Interviewer: The target is a hemerythrin-like domain-containing protein from Pseudomonadota.

Target sequence: MGLVWREQLSVGNNVIDSDHRYLIEIINRVEESMAAKDRRALAAALDDLAQYSQVHFDREEKIAAAVGYAQVPNLNESHRQLFEKLGQMRSEFDAVGAEWSLEAAEHFTRFLRNWLIDHVIKEDLLMKPVLQKYSPSFDPR

Starting nanobody, numbered sequentially along its chain: EVQLVESGGGLVQAGGSLRLSCVASGIDISNDVLAWYRQPPGNERDWVATILKDPINYADSVKGRFTVSRDNAKNTLYLQMNSLEPEDTATYYCWDLKNSIWGQGTLVTVSS

Backbone model:
């Protein structure tokens, strides 16, 4: 059963929320590829996740700075740690090889869901009070 | 060598003014998001001000008293601090978002 967007995840900014919806979509592709034992699709989805996460983190940090969020350095450090955790997971996946057990699949699935929760709930929802002072479509240029 | 170096701190009487500088070397900060933070003795770092091309934002506790600016030709960030209060006593740090680096800090002590 895949991850589903819920309105409780909204931070009140359309750009950030759209990115989070797409991250959920990519994570669901990783889980589907893992269940199908499709190594090439899984590797491609993990590459997409890493690339999109970096772009999203950079965009989010610029928005946070532009609205005067006080904890931008903490957000930046947390994003770097989250990105490092993805790299560690990728190394663990690579070390498992061509076949993986149900236990390994459950481990990586739980990791990705916790990874998303740490990003959205523990970090980005803290910005909601500041973001709500701006139009939901705010995007600095 | 990439670094940010703050200067201009010191001891000042309440009501006085200081101007802090943060000089960057090894990187070009001309178009970066830059910020000032301060760490009061025994406390966490607190946000003071952020400057990017547009907008510029300040913490409520310093609005109207502090002004952040930059001089791109000198690769330098400034913080003009007026009407200083004892609660402004802290080590002041500059921070650059793009390179994720802190300066070493400059101590400001405001006596009553």
């Amino acid at each position: 059963m895949g991850l589903v967007w819920r309105e409780q995840l909204s931070v009140g900014n359309n750009v950030i929320d759209s990115d989070h919806r797409y991250l959920i979509e990519i994570i669901n592709r990783v889980e589907e590829s893992m269940a199908a034992k499709d190594r090439r699709a899984l590797a491609a989805a993990l590459d997409d996740l890493a690339q999109y996460s970096q772009v999203h983190f950079d965009r989010e940090e610029k928005i946070a700075a532009a609205v005067g969020y006080a904890q931008v350095p903490n957000l930046n450090e947390s994003h770097r740690q989250l990105f490092e955790k993805l790299g560690q997971m990728r190394s663990e996946f690579d070390a498992v090889g061509a076949e993986w057990s149900l236990e390994a699949a459950e481990h990586f699935t739980r990791f990705l869901r916790n990874w998303l929760i740490d990003h959205v709930i523990k970090e980005d929802l803290l910005m909601k009070p500041v973001l709500q002072k701006y139009s939901p479509s705010f995007d600095p240029r | 060598e990439v670094q940010l170096v703050e200067s201009g701190g010191g001891l000042v009487q309440a009501g006085g003014s200081l101007r802090l500088s943060c000089v960057a070397s090894g990187i070009d900060i001309s178009n970066d998001v830059l910020a000032w933070y301060r760490q009061p003795p025994g406390n966490e770092r607190d946000w003071v001000a952020t400057i990017l091309k547009d907008p510029i934002n300040y913490a409520d506790s310093v609005k109207g008293r502090f002004t952040v600016s930059r001089d791109n030709a000198k690769n330098t960030l400034y913080l003009q601090m007026n009407s200083l209060e004892p609660e402004d006593t802290a080590t002041y740090y500059c921070w650059d978002l793009k390179n994720s680096i802190w300066g070493q800090g400059t101590l400001v002590t405001v006596s009553s």

Designer: None of these binders has been made or tested; all structures and binding effects are predictions.

Interviewer: Is the binder variant V33->P + P55->S + S100->A a gain or a loss for binding?

Designer: A large predicted loss against the starting design. Originally, V33 in CDR1 grazes target A65, P55 in CDR2 rests on target A66, and S100 in CDR3 hydrogen-bonds to target N76 and R80. The variant has no reliable pose. Alanine lacks serine's hydroxyl and proline may distort CDR1, but the mutations cannot be judged separately.

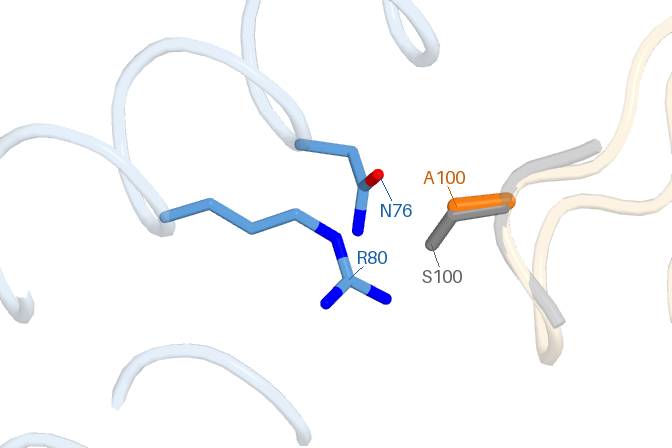
S100->A overlaid on the earlier pose, with the old side chain gray, the new one orange, and target N76 and R80 blue. These views use one predicted model apiece and draw its polar contacts as dashes; the text follows the consensus of the predictions, so the two can differ.

Interviewer: How does P55->Y + L97->E + S100->K rank against the running best?

Designer: About level in predicted binding, so the starting design stays. Y55 reaches beyond target A66 to F138 and P140, while binder V33 and L52 gain contact with target A65 and P140, respectively. However, CDR3's L97, which lies against target E61 and N76, becomes a negative charge beside that glutamate. K100 touches target N76 without serine's hydrogen bonds. The gains and losses may cancel.

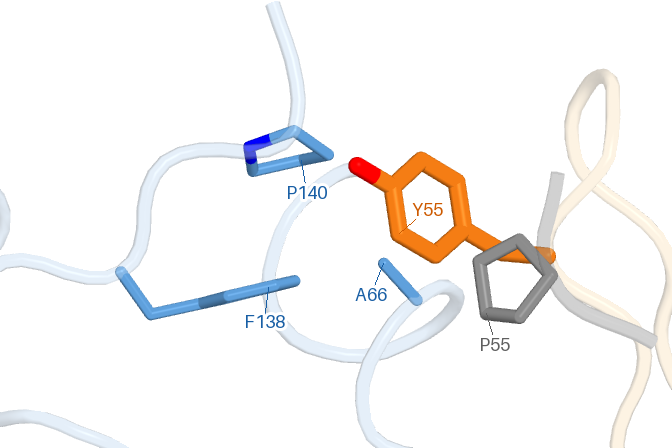
P55->Y with target A66, F138 and P140.

Interviewer: Explain what N57->Y + W95->F + S100->W does to binding.

Designer: It severely impairs predicted binding. In the running best, CDR2's N57 hydrogen-bonds to the target backbone at A66 and touches G68, while CDR3's W95 covers target V72, P73 and N76. Replacing both along with S100 disturbs much of the interface, and no convincing pose emerges. No single mutation can be blamed.

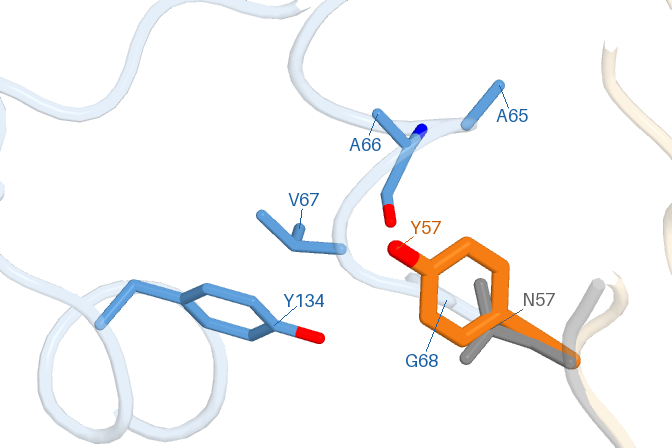
N57->Y overlaid on the earlier pose, with target A65, A66, V67, G68 and Y134.

Interviewer: Does N31->D + L97->F + S100->N tend to improve or spoil binding?

Designer: It is predicted to spoil it badly. N31 in CDR1 has no steady target contact, whereas binder L97 and S100 both meet target N76. Enlarging both could crowd that spot, but the variant's placement is uncertain, and an indirect effect of D31 remains possible.

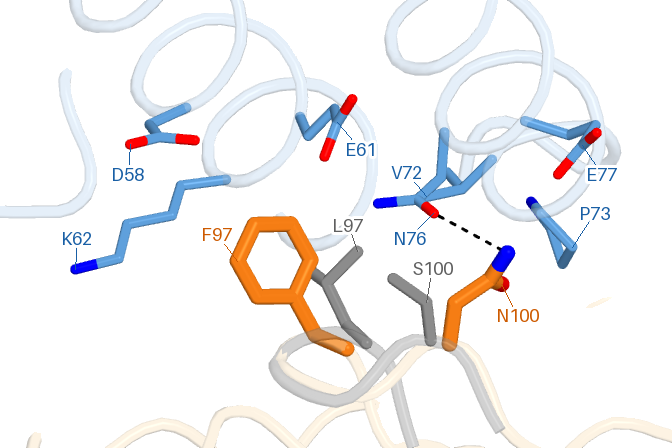
L97->F and S100->N with nearby target residues, including E61, V72 and N76.

Interviewer: Is L52->A a gain or a loss?

Designer: A predicted loss. L52 in CDR2 lies against A65 and A66 on a target helix, and with alanine the binder has no dependable pose. Those small target side chains probably need a larger partner to reach and bury them.

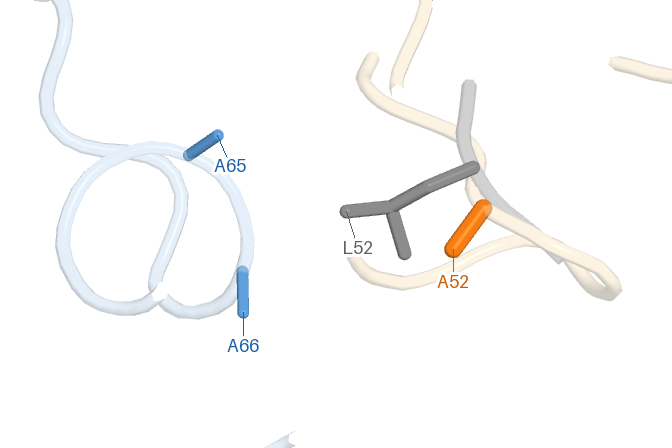
L52->A with target A65 and A66.

Interviewer: Where does K98->D rank against the running best?

Designer: Above it in predicted binding, so D98 is carried forward. The CDR3 lysine only brushes target R80, another positive residue. Aspartate reverses the charge and forms a salt bridge with target K62, the likely source of the gain. Binder V33 now also meets target K62 and binder L97 reaches target V72, while binder P55 loses contact with target A66.

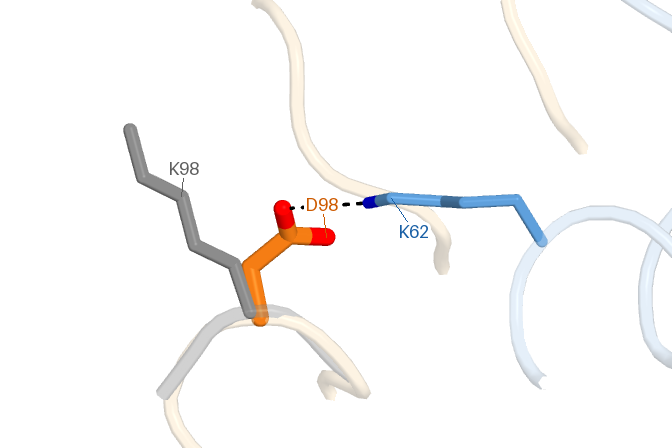
K98->D with target K62.

Interviewer: What does L97->F alone do to binding?

Designer: It sharply impairs modelled binding. The leucine fits among target E61, V72 and N76; phenylalanine leaves the binder without a trustworthy placement. Both are hydrophobic, so the ring's size or rigidity is the likelier problem.

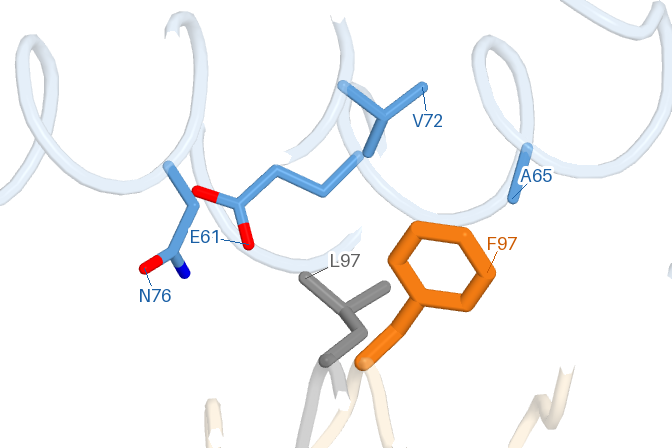
L97->F with target E61, A65, V72 and N76.

Interviewer: Does S100->V improve or spoil binding?

Designer: It is expected to spoil it. Serine hydrogen-bonds to target N76 and R80 and nestles against the arginine. Valine keeps only a touch on N76. This polar patch seems to prefer a hydroxyl to a branched hydrocarbon.

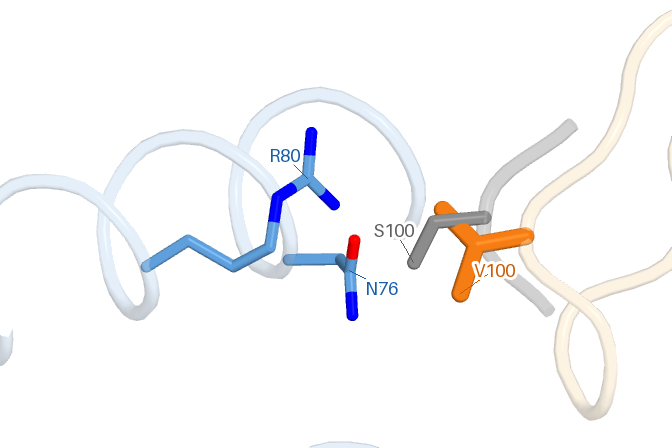
S100->V with target N76 and R80.

Interviewer: Would you call W95->S a gain or a loss?

Designer: A large loss in predicted binding. Tryptophan spreads its broad ring system across target V72, P73 and N76. Serine is far too small to replace that surface, which plausibly explains why no clear pose remains.

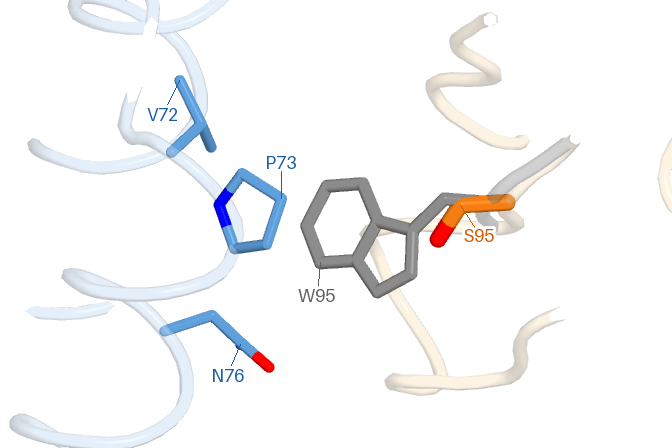
W95->S overlaid on the earlier pose, with target V72, P73 and N76.

Interviewer: How should V33->L be ranked against the running best?

Designer: Far below it in computed binding. Valine sits against target K62, while the leucine variant cannot be placed reliably. Leucine is longer and branches farther from the backbone, so it may crowd either the target helix or the binder's own loops.

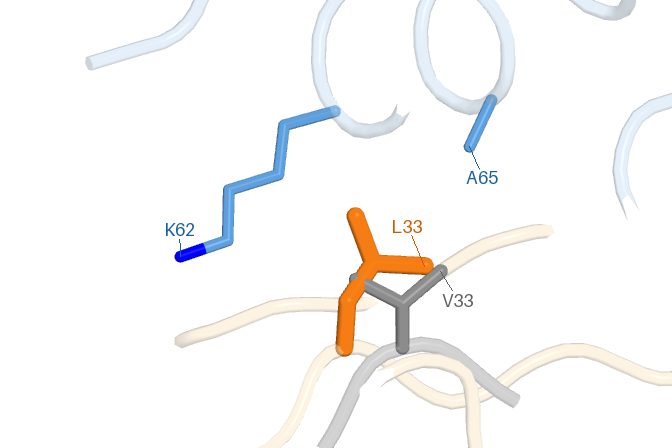
V33->L with target K62 and A65.

Interviewer: Explain the effect of T50->D + D98->E + S100->D.

Designer: It greatly impairs predicted binding. CDR2's T50 touches target A65, a nonpolar partner ill suited to a charge. Glutamate lengthens the side chain that bridges to target K62, and D100 replaces the hydroxyl serving target N76 and R80. No credible pose results. Burying acidic groups may cost too much, though the individual effects are unresolved.

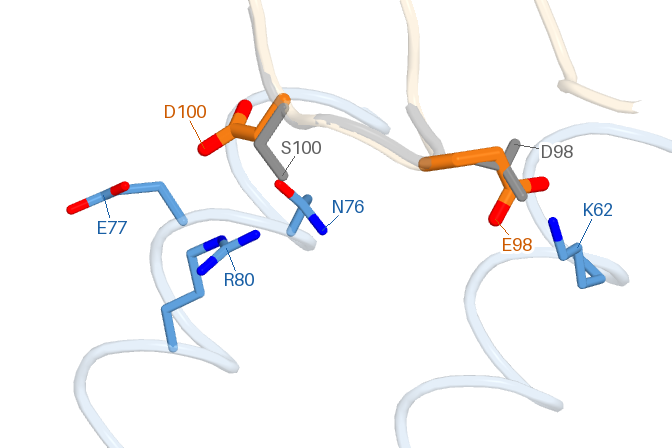
S100->D and D98->E overlaid on the earlier pose, with target K62, N76, E77 and R80.

Interviewer: Does L52->Y tend to improve or spoil binding?

Designer: It is predicted to improve it, and Y52 joins D98 in the running best. Leucine touches target A65 and A66; tyrosine keeps A66 and extends to target K62 and P140, while binder V33 picks up A65. Together with the alanine result, this suggests that reach and covered surface matter here.

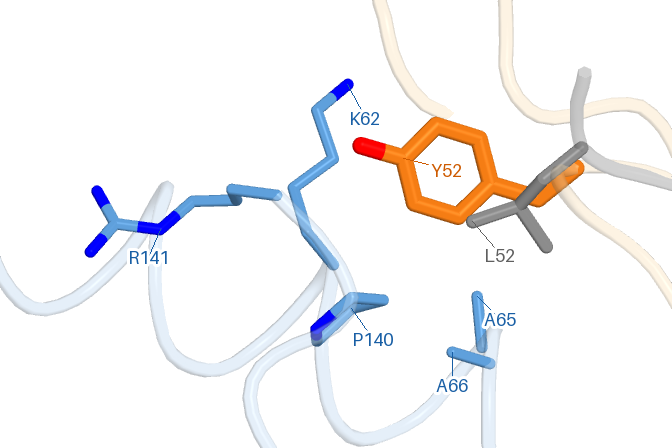
L52->Y with target K62, A65, A66, P140 and R141.

Interviewer: Is L97->I a gain or a loss for binding?

Designer: A large predicted loss. Leucine's fit against target E61, V72 and N76 gives way to an uncertain pose. Isoleucine is the same size but branches closer to the backbone, so shape probably matters here beyond hydrophobicity.

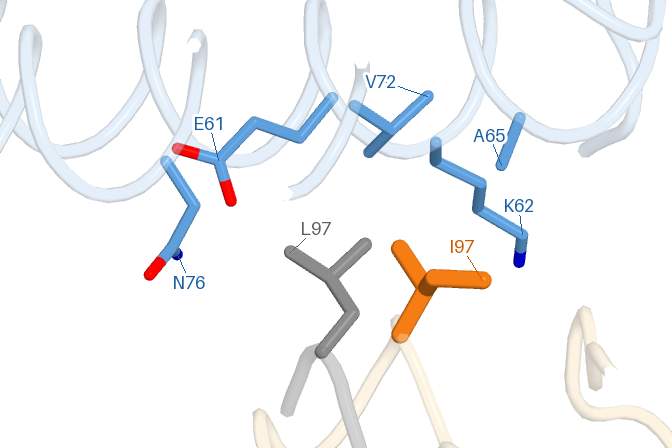
L97->I with target E61, K62, A65, V72 and N76.

Interviewer: How does L97->N rank against the running best?

Designer: Below it in predicted binding, so leucine stays. Asparagine preserves leucine's contact with target V72 and N76, adds hydrogen bonds to target E61 and N76, and makes a backbone hydrogen bond with N76. These contacts do not explain the decline. One possibility is that they fail to repay the cost of stripping water from the amide.

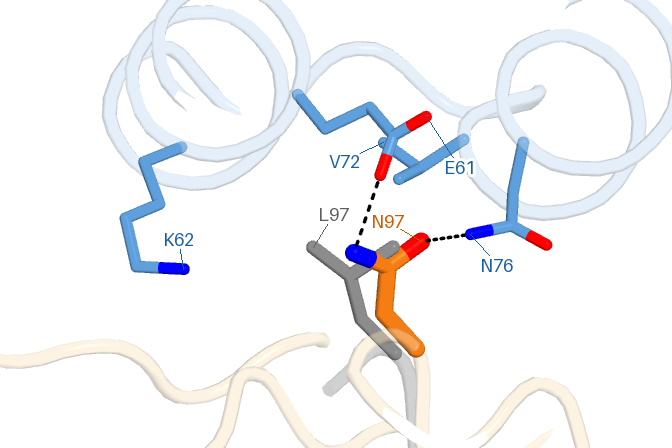
L97->N with target E61, K62, V72 and N76.

Interviewer: What does D32->N + P55->Y + L97->N do to binding?

Designer: It enhances predicted binding, and all three mutations are kept. P55 has no steady contact in the running best, whereas Y55 lies against target A66, F138 and P140. N97 retains leucine's contact with target V72 and N76, hydrogen-bonds to target E61, and has a backbone hydrogen bond with N76. Binder position 32, in CDR1, makes no lasting contact before or after. Meanwhile, binder W95 loses target V72, and binder D98 comes near the like-charged target D58.

The tyrosine's added surface is a tempting explanation, since L97->N alone fares worse. But neither P55->Y nor D32->N appears alone, so the credit belongs to the combination.

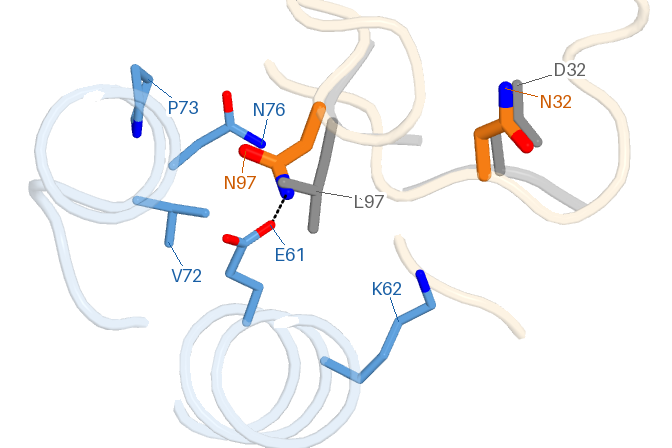
L97->N and D32->N with target E61, K62, V72, P73 and N76.

Interviewer: Which design is best overall?

Designer: The one carrying D32->N + L52->Y + P55->Y + L97->N + K98->D. Its predicted binding is far better than the starting design's, and its interface is modelled with confidence.

Final sequence: EVQLVESGGGLVQAGGSLRLSCVASGIDISNNVLAWYRQPPGNERDWVATIYKDYINYADSVKGRFTVSRDNAKNTLYLQMNSLEPEDTATYYCWDNDNSIWGQGTLVTVSS

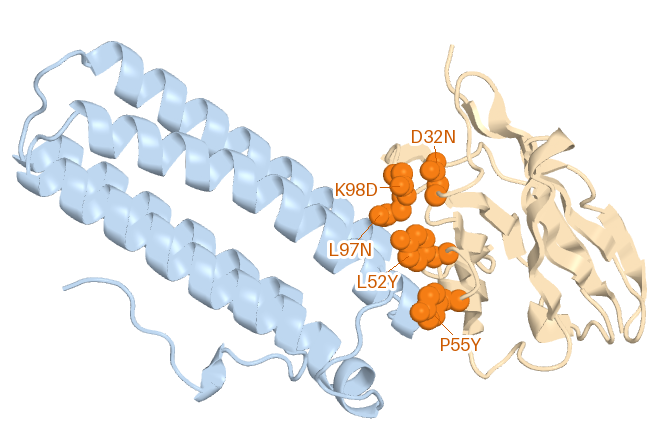
The whole final complex, with the target pale blue, the binder pale orange, and side chains that differ from the start as orange spheres.

Interviewer: What does this target want from a binder?

Designer: The predictions favor aromatic reach in CDR2, with Y52 against target K62 and P140, and Y55 against target A66, F138 and P140. In CDR3, they favor a broad W95 over target P73 and N76, an acidic D98 paired with target K62, and a small, hydrogen-bonding S100 beside target N76 and R80. Binder position 97 suits leucine, or asparagine when accompanied by N32 and Y55.

Around these, the binder's compact V33 and T50 meet target A65. Its N57 and framework Y37 hydrogen-bond to the target backbone at A66 and A70, respectively, while framework W47 and W102 cover the target loop at G68, A70 and P73. Of these supporting positions, only 33 is varied alone, so the case for the others rests mainly on modelled contacts.

The predictions argue against shrinking binder residue 52 or 95, putting leucine at 33, putting phenylalanine or isoleucine at 97, and trading the hydroxyl at 100 for valine's hydrocarbon. Even a swap between similar hydrophobic side chains can be costly on this surface.